# Nanobody substitutions against a Flavobacterium DUF6705 protein

The starting design was a 122-residue nanobody modelled against the strands and adjoining loops of a Flavobacterium DUF6705 domain-containing protein.

Target: MKNYINFALFFILLNSCMAQSPVLDIKDISVSNTIKGAYYKDTKNVLTGYDGTYLFTNATISFKLKLQKNIMTSRNGVFYEDLIAGEYQWIENGVEKVNTLNQLTPTSNDNTIVGKRILTGTVSGCDDCRPDEKRLRLGFSDPLSPNYGEIEIRKTTVNGKDAIIAYIWYTGPIAVKEGDPKPKPGTIKGGDYVMIKQ

Starting design: EVQLVESGGGVVQPGGSLRLSCAASGFTISGNPQYWYRQAAGIERELIASIFSSRFTQYVDSVKGRFTISRDNSENTMYLQMNSLRAEDTGLYYCASKVFRTDGTSPPKKYWGQGTLVTVSS

Co-folded model of the target and the binder:
Amino acid sequence: MKNYINFALFFILLNSCMAQSPVLDIKDISVSNTIKGAYYKDTKNVLTGYDGTYLFTNATISFKLKLQKNIMTSRNGVFYEDLIAGEYQWIENGVEKVNTLNQLTPTSNDNTIVGKRILTGTVSGCDDCRPDEKRLRLGFSDPLSPNYGEIEIRKTTVNGKDAIIAYIWYTGPIAVKEGDPKPKPGTIKGGDYVMIKQ
Amino acid sequence: EVQLVESGGGVVQPGGSLRLSCAASGFTISGNPQYWYRQAAGIERELIASIFSSRFTQYVDSVKGRFTISRDNSENTMYLQMNSLRAEDTGLYYCASKVFRTDGTSPPKKYWGQGTLVTVSS
């Protein structure tokens, strides 16, 4: 009797002690509480539906944005997460200024555009959002300058076609030494872009 | 200094028409989205129409087909054409814009007009 109880307790404890990297939700990640080897998964599927190629055009600009959901992306081997990755093409007056689209591959993990932050309703300045509307916030860097910023994406439709409204702004250049010339503006002009899914 | 100034409010009979104007200064409307809101007495301010920098427009159902948002980029002015007006359209009408900085170093800031009163009554 006692030997079977001790063996059963050891078997239970051994199974309980099996090394297993935790699976958490992407909303649970924080700088001060990141768990080594953890997978921060999109357990609520809030990143679903952004995959695609989106196009904005006007008389002077052609802006193509390609987005995909990347599963279990390694963050420098420290932890893993689900995220949206993206790359883009910017043509201005018929001249291609940037084209990073080929950097978006099924396994790419060092993309120009990345993010996983979802906002709901009118928080953070979207007074024209519905109360239950989800918005995606991405970070981006300019491959031709030290400028970086954010893209906020709302899903919509335009004449029955799937589309996004992308709001783009810069949060800063890399610090510039006093007395140096101002860096060039970022390639993408800050603004709103109604982009049709291709 | 960014400013939005509404005009064109007034008293109108049911079934009538009215055109509101929103003159912008301190920024260019062509690169930024603009909005009309209304606020009836005792009700939260509601978005009724949007126009994006591409001129794509959106409306709430209660005004769709009756109201038209538009703009004239050369005059830096946006408009709301209101047709087939009803008593429930009575309220204070505000224009607004989300204004992106030309240097791009901060999030866009939203600016509001002071409002123009529209009264639909016999």
């Amino acid at each position: 009797m006692k030997n079977y109880i001790n063996f059963a307790l050891f078997f239970i404890l051994l199974n309980s002690c099996m090394a297993q990297s935790p699976v958490l939700d992407i909303k649970d990640i924080s700088v001060s509480n990141t768990i080594k080897g953890a997978y921060y998964k999109d357990t609520k599927n809030v990143l679903t539906g952004y995959d695609g190629t989106y196009l904005f055009t006007n008389a002077t600009i052609s802006f193509k944005l390609k987005l995909q959901k990347n599963i279990m992306t390694s963050r420098n081997g420290v932890f893993y997460e689900d995220l949206i990755a993206g790359e883009y093409q910017w043509i201005e007056n018929g001249v291609e200024k940037v084209n990073t689209l080929n950097q978006l591959t099924p396994t790419s993990n060092d993309n120009t555009i990345v993010g996983k932050r979802i906002l709901t309703g009118t928080v953070s300045g979207c007074d024209d959002c519905r109360p239950d509307e989800k918005r995606l916030r991405l970070g981006f860097s300019d491959p031709l300058s030290p400028n970086y910023g954010e893209i906020e994406i709302r899903k919509t439709t335009v004449n029955g076609k799937d589309a996004i409204i992308a709001y783009i702004w810069y949060t800063g250049p890399i610090a510039v030494k006093e007395g140096d010339p101002k860096p060039k503006p970022g390639t993408i002009k800050g603004g709103d872009y109604v982009m049709i899914k291709q | 200094e960014v400013q939005l100034v509404e005009s064109g409010g007034g008293v109108v009979q049911p079934g009538g028409s009215l055109r509101l104007s929103c003159a912008a200064s301190g920024f260019t409307i062509s690169g930024n989205p603009q909005y009309w809101y209304r606020q009836a007495a005792g009700i939260e301010r509601e978005l009724i129409a949007s126009i994006f920098s591409s001129r794509f427009t959106q409306y709430v159902d209660s005004v769709k087909g009756r109201f038209t948002i538009s703009r004239d980029n050369s005059e830096n002015t946006m408009y709301l054409q209101m047709n087939s007006l009803r008593a429930e359209d009575t309220g204070l009408y505000y224009c607004a814009s989300k204004v992106f900085r030309t240097d791009g170093t901060s999030p866009p800031k939203k600016y509001w007009g002071q409002g123009t009163l529209v009264t639909v009554s016999s």

Numbering is sequential along each chain, rather than by an antibody scheme. The binder's CDR2 lay over target I165, V158 and V194 through F52 and F56, while its S53 hydrogen-bonded to target D192. In CDR3, F100 rested on target Y167, and P107 and P108 on target W169. Binder Y35, K98 and K110 met the target's acidic D127/D128 loop.

All structures and binding effects here were model predictions, and experiments might show otherwise.

## Q58->E

The Q58->E substitution severely compromised predicted affinity. In CDR2, Q58 had hydrogen-bonded to target T156. Glutamate has a similar shape but adds a negative charge. The variant could not be placed reliably, so no new contacts were available to explain the loss.

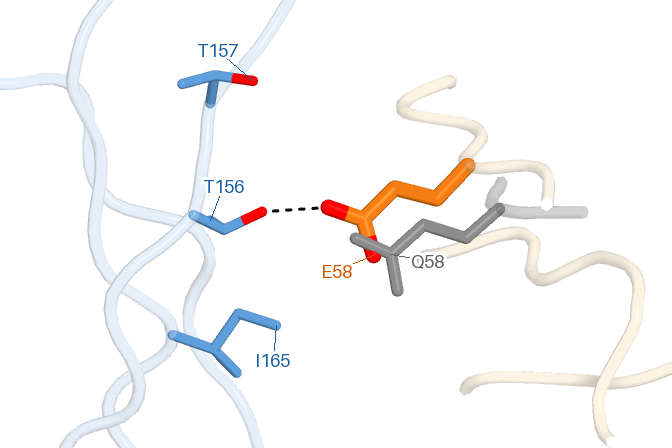
Q58->E, with the old side chain gray, the new one orange, and target T156, T157 and I165 blue. Only one of the repeated predictions is pictured each time, with dashes for its possible hydrogen bonds; only those that persist from model to model count as bonds in the text.

## N32->S

Predicted binding after N32->S remained comparable, and the starting design was kept. Both side chains at this CDR1 position only grazed target D192. Elsewhere, binder S53 lost its hydrogen bond to that residue's backbone, and binder K98 its salt bridge with target D128.

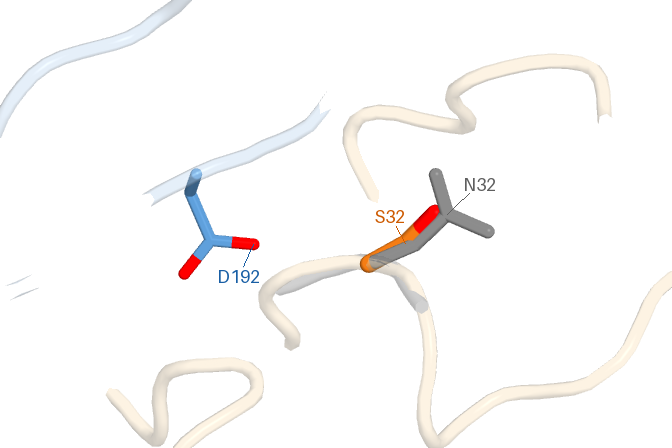
N32->S beside target D192.

## K110->M

The K110->M design was classed as affinity-enhancing in the predictions and was carried forward. Methionine gave up this CDR3 position's salt bridge with target D127 but still packed against it, and binder Y37 gained a hydrogen bond to that aspartate's backbone. Packing may have mattered more here than charge pairing.

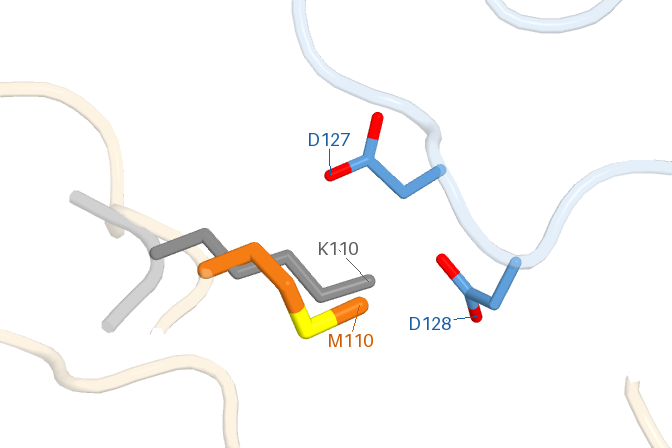
K110->M beside target D127 and D128.

## F52->Y + F100->E + P107->L

Against the best design so far, F52->Y + F100->E + P107->L was predicted to bind far more weakly. Binder F52 had contacted target I165 and V194, binder F100 target Y167, G191 and D192, and binder P107 target W169. No dependable binding arrangement emerged. Added polarity may have disrupted this packing, but no single substitution could be blamed.

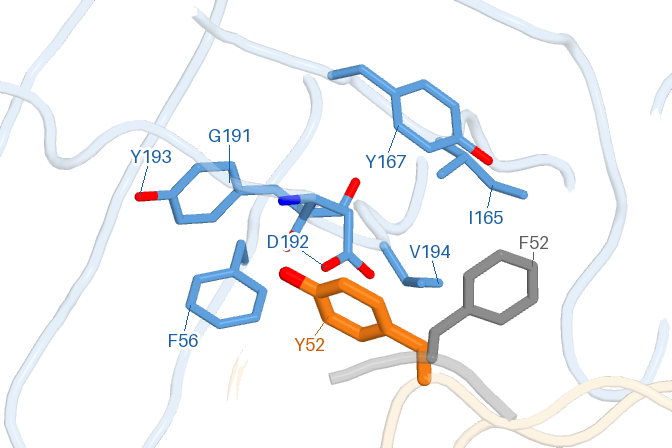
F52->Y laid onto the earlier pose, near target I165, Y167, D192 and V194.

## Y35->K

The Y35->K design looked like a large step backward in predicted binding. The CDR1 tyrosine had packed against target D128 and hydrogen-bonded to it. Lysine kept the packing and formed a salt bridge, but approached the target's positive R154, and several other contacts shifted. Repulsion and loss of the ring plausibly outweighed the new charge pair.

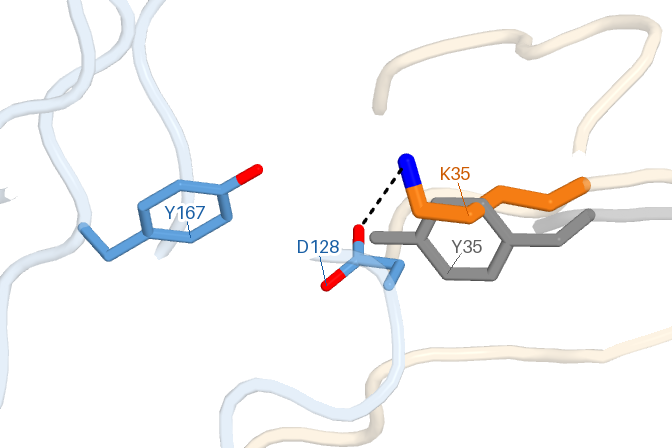
Y35->K beside target D128 and Y167.

## S54->Y

Once S54->Y was made, the binder was expected to grip more loosely than the best design so far. The CDR2 serine had only brushed target F56 and V194, whereas tyrosine lay against target F56, N58 and Y193. Neighboring binder S53 lost its hydrogen bond to the target D192 backbone, suggesting that the added bulk disturbed the loop's fit.

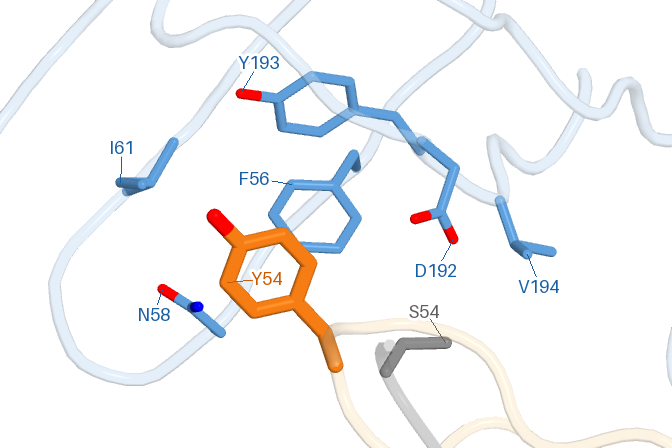
S54->Y among target F56, N58, D192, Y193 and V194.

## P33->R + F100->N + P107->V

The P33->R + F100->N + P107->V substitutions sharply reduced computed affinity. In CDR1, P33 had rested against target D192, while the two CDR3 residues had covered target Y167 and W169. The variant had no trustworthy placement. Lost ring packing was a possible cause, though the three effects could not be separated.

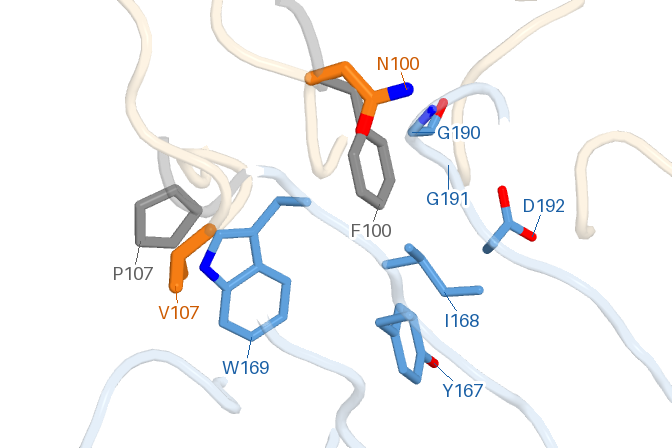
F100->N + P107->V laid onto the earlier pose, near target Y167, W169, G191 and D192.

## P33->M + F52->L + S106->D

Modelled binding after P33->M + F52->L + S106->D deteriorated greatly. Binder P33 had touched target D192, binder F52 had covered target I165 and V194, and binder S106 had shared a backbone hydrogen bond with target Y170. How the variant sat was uncertain, leaving the cause unresolved.

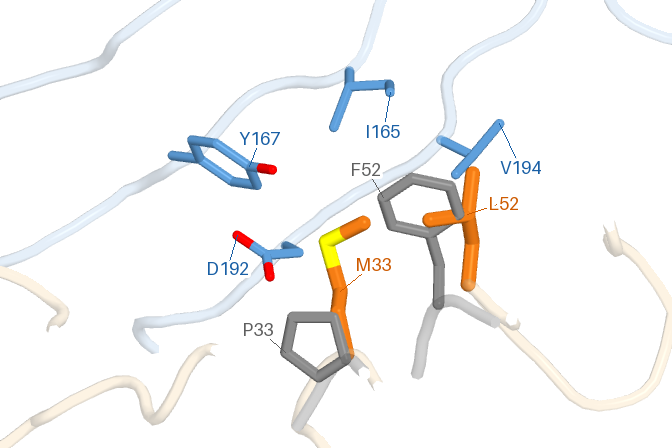
F52->L + P33->M near target I165, Y167, D192 and V194.

## S106->G

The predictions classed S106->G as affinity-enhancing, and it joined K110->M in the best design so far. This CDR3 position kept its backbone hydrogen bond with target Y170, so the contacts did not explain the gain. Glycine permits backbone angles that other residues disfavor, which may have eased the loop's fit against the strand.

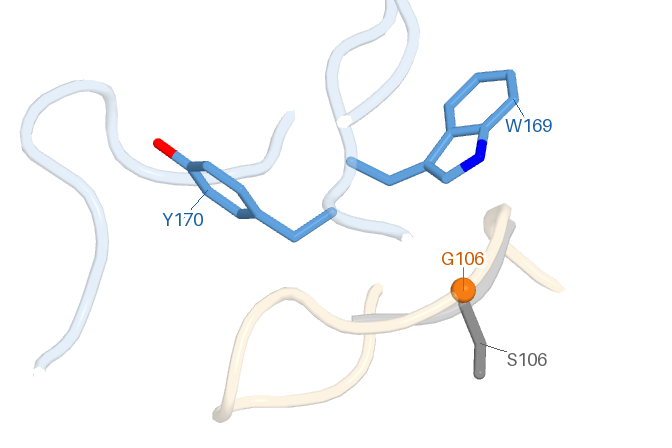
S106->G beside target W169 and Y170.

## T102->P

Compared with the best design so far, T102->P was equivalent in predicted binding and was not retained. Neither residue made lasting contact with the target, and this part of CDR3 apparently tolerated proline's restricted backbone.

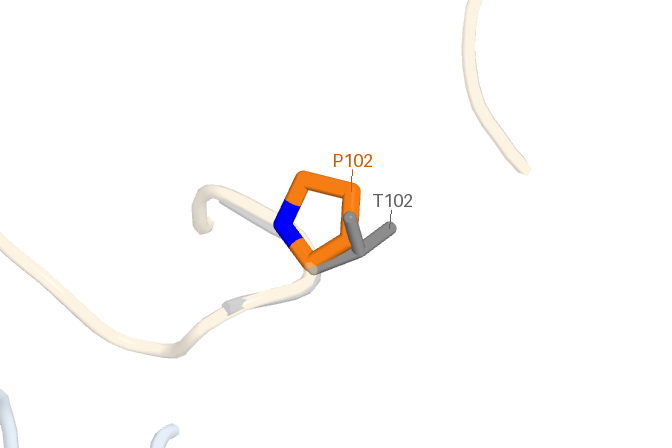
T102->P, with no target residue close enough to be drawn.

## F52->T + K98->Y + F100->W

The F52->T + K98->Y + F100->W design looked like a major setback for computed affinity. It shrank the side chain over target I165 and V194, removed the CDR3 salt bridge to target D128, and enlarged the ring against target Y167. Any of these might have contributed, and the resulting complex was too uncertain to interpret.

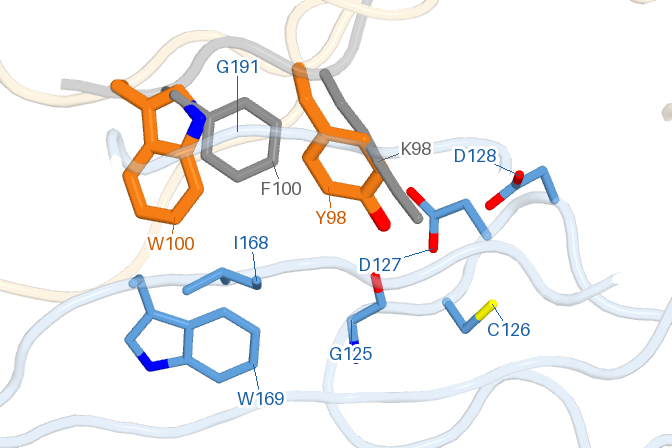
K98->Y + F100->W laid onto the earlier pose, near target D127, D128, W169 and G191.

## N32->H

With N32->H, the binder was expected to hold about as tightly as the best design so far, which stayed unchanged. Histidine, like asparagine and serine, only skimmed target D192, suggesting that this CDR1 side chain contributed little.

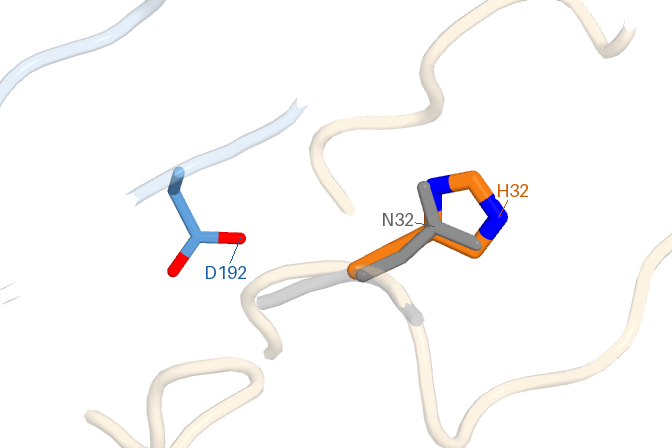
N32->H beside target D192.

## K98->H

The K98->H substitution badly compromised predicted affinity. Binder K98 had formed a salt bridge with target D128 and packed against target Y167, despite lying near the target's positive R154. Histidine is shorter and mostly uncharged at neutral pH, so it probably could not replace that bridge, although no reliable structure confirmed this.

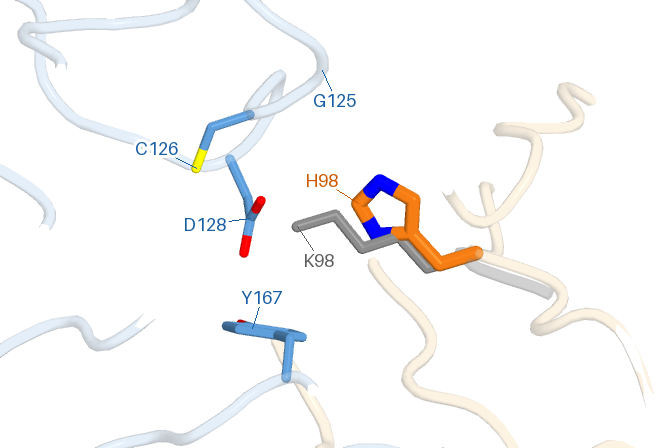
K98->H laid onto the earlier pose, near target G125, C126, D128 and Y167.

## G106->K

Computed binding after G106->K deteriorated. The backbone hydrogen bond to target Y170 survived, so the contacts offered no explanation. Both lysine and serine fared worse than glycine, consistent with this CDR3 position favoring flexibility or the absence of a side chain.

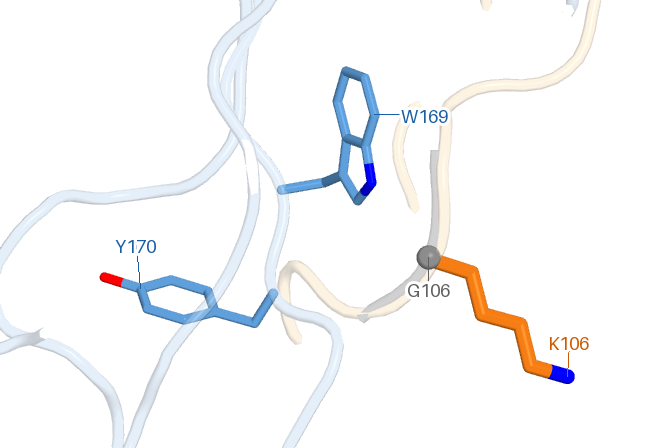
G106->K beside target W169 and Y170.

## F100->T + G104->N + G106->A

The F100->T + G104->N + G106->A design was predicted to be strongly affinity-reducing. Both CDR3 glycines had made backbone hydrogen bonds with target Y170, and the phenylalanine had lain across target Y167, G191 and D192. No convincing placement remained. Losing the ring, stiffening the loop, or both could have been responsible.

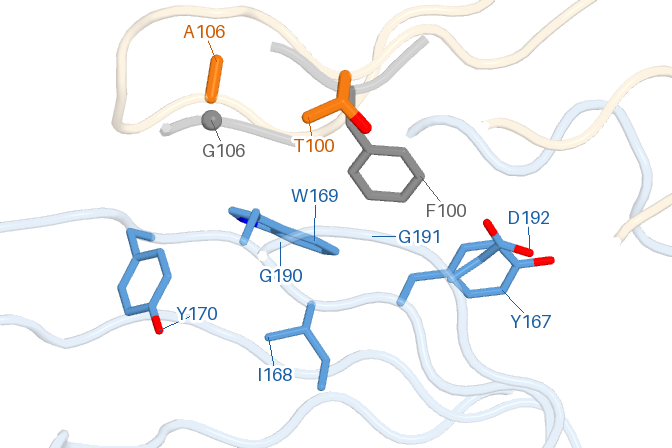
F100->T + G106->A laid onto the earlier pose, near target Y167, Y170, G191 and D192.

## P33->A + G104->Y + P107->K

Relative to the best design so far, P33->A + G104->Y + P107->K had equivalent modelled affinity and was not carried forward. Alanine retained little contact with target D192. Tyrosine preserved the backbone bond to target Y170 and added packing against target K189, G190 and G191. Lysine stayed on target W169 and hydrogen-bonded to target S124, but approached the target's positive R137. Gains and losses may have cancelled.

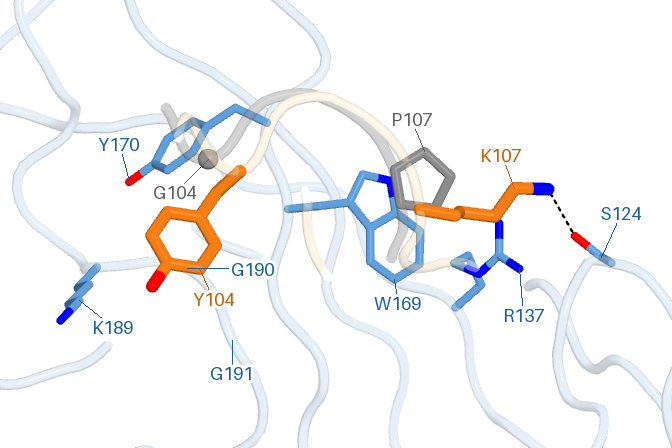
G104->Y + P107->K among target S124, R137, W169, Y170 and K189.

## P107->I

The P107->I design looked like a large step backward in the predictions. Isoleucine packed against target W169 as proline had, so the contacts did not account for the drop. Its branching close to the backbone may have suited this CDR3 position less well than proline's ring or lysine's unbranched chain.

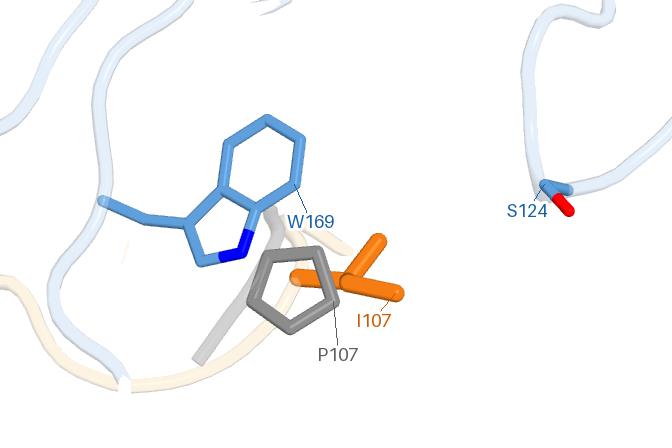
P107->I beside target S124 and W169.

## R55->G + Q58->E + T105->D

Once R55->G + Q58->E + T105->D was made, the binder was predicted to grip more tightly than the best design so far, and all three were kept. CDR2 position 55 had no persistent target contact before or after. Binder E58 retained the hydrogen bond to target T156 and added salt bridges with target R130 and R154. In CDR3, D105 packed against target Y170 and T171, where threonine had only brushed the former. Elsewhere, binder K98 came near target R135 instead of R154, and binder F52 gained contact with target Y167.

Q58->E alone had fared far worse in the starting design, so its effect apparently depended on the accompanying or earlier substitutions. None of the three could be credited individually.

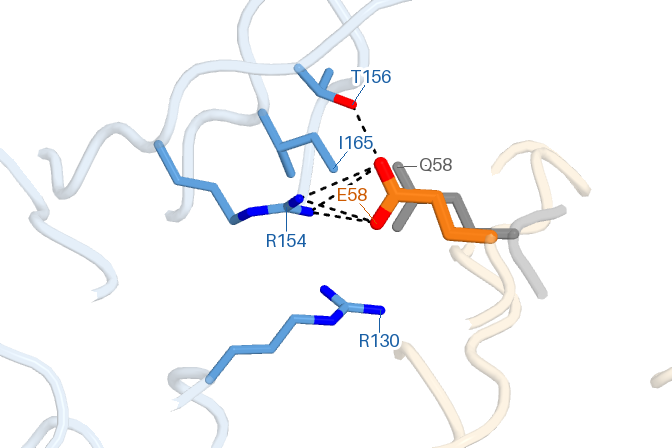
Q58->E among target R130, R154, T156 and I165.

## What the predictions favored

The best design overall carried R55->G + Q58->E + T105->D + S106->G + K110->M. Its predicted binding was far better than the starting design's, and its interface was modelled with confidence.

Final design: EVQLVESGGGVVQPGGSLRLSCAASGFTISGNPQYWYRQAAGIERELIASIFSSGFTEYVDSVKGRFTISRDNSENTMYLQMNSLRAEDTGLYYCASKVFRTDGDGPPKMYWGQGTLVTVSS

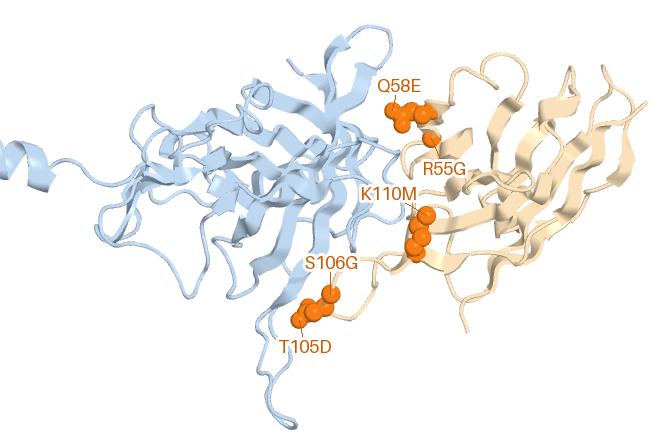
The final complex, with the target pale blue, the binder pale orange, and side chains differing from the start as orange spheres.

The predictions favored aromatic binder residues at 52, 56 and 100 over target V158, I165, Y167 and V194, with binder S53 hydrogen-bonding to target D192. That evidence was indirect, since binder F52 and F100 changed only in combinations, and S53 and F56 never changed. At the target's acidic loop, single substitutions supported binder Y35, a positive K98 and an uncharged M110.

Along target W169 and Y170, the favored CDR3 had glycine at 106 for backbone pairing and prolines at 107 and 108 for packing. Acidic binder residues at 58 and 105 were favored in a combination that included glycine at 55, while positions 32 and 102 tolerated the changes tried.

The predictions argued against lysine at binder positions 35 and 106, tyrosine at 54, histidine at 98, isoleucine at 107, and glutamate at 58 as the only change to the starting design.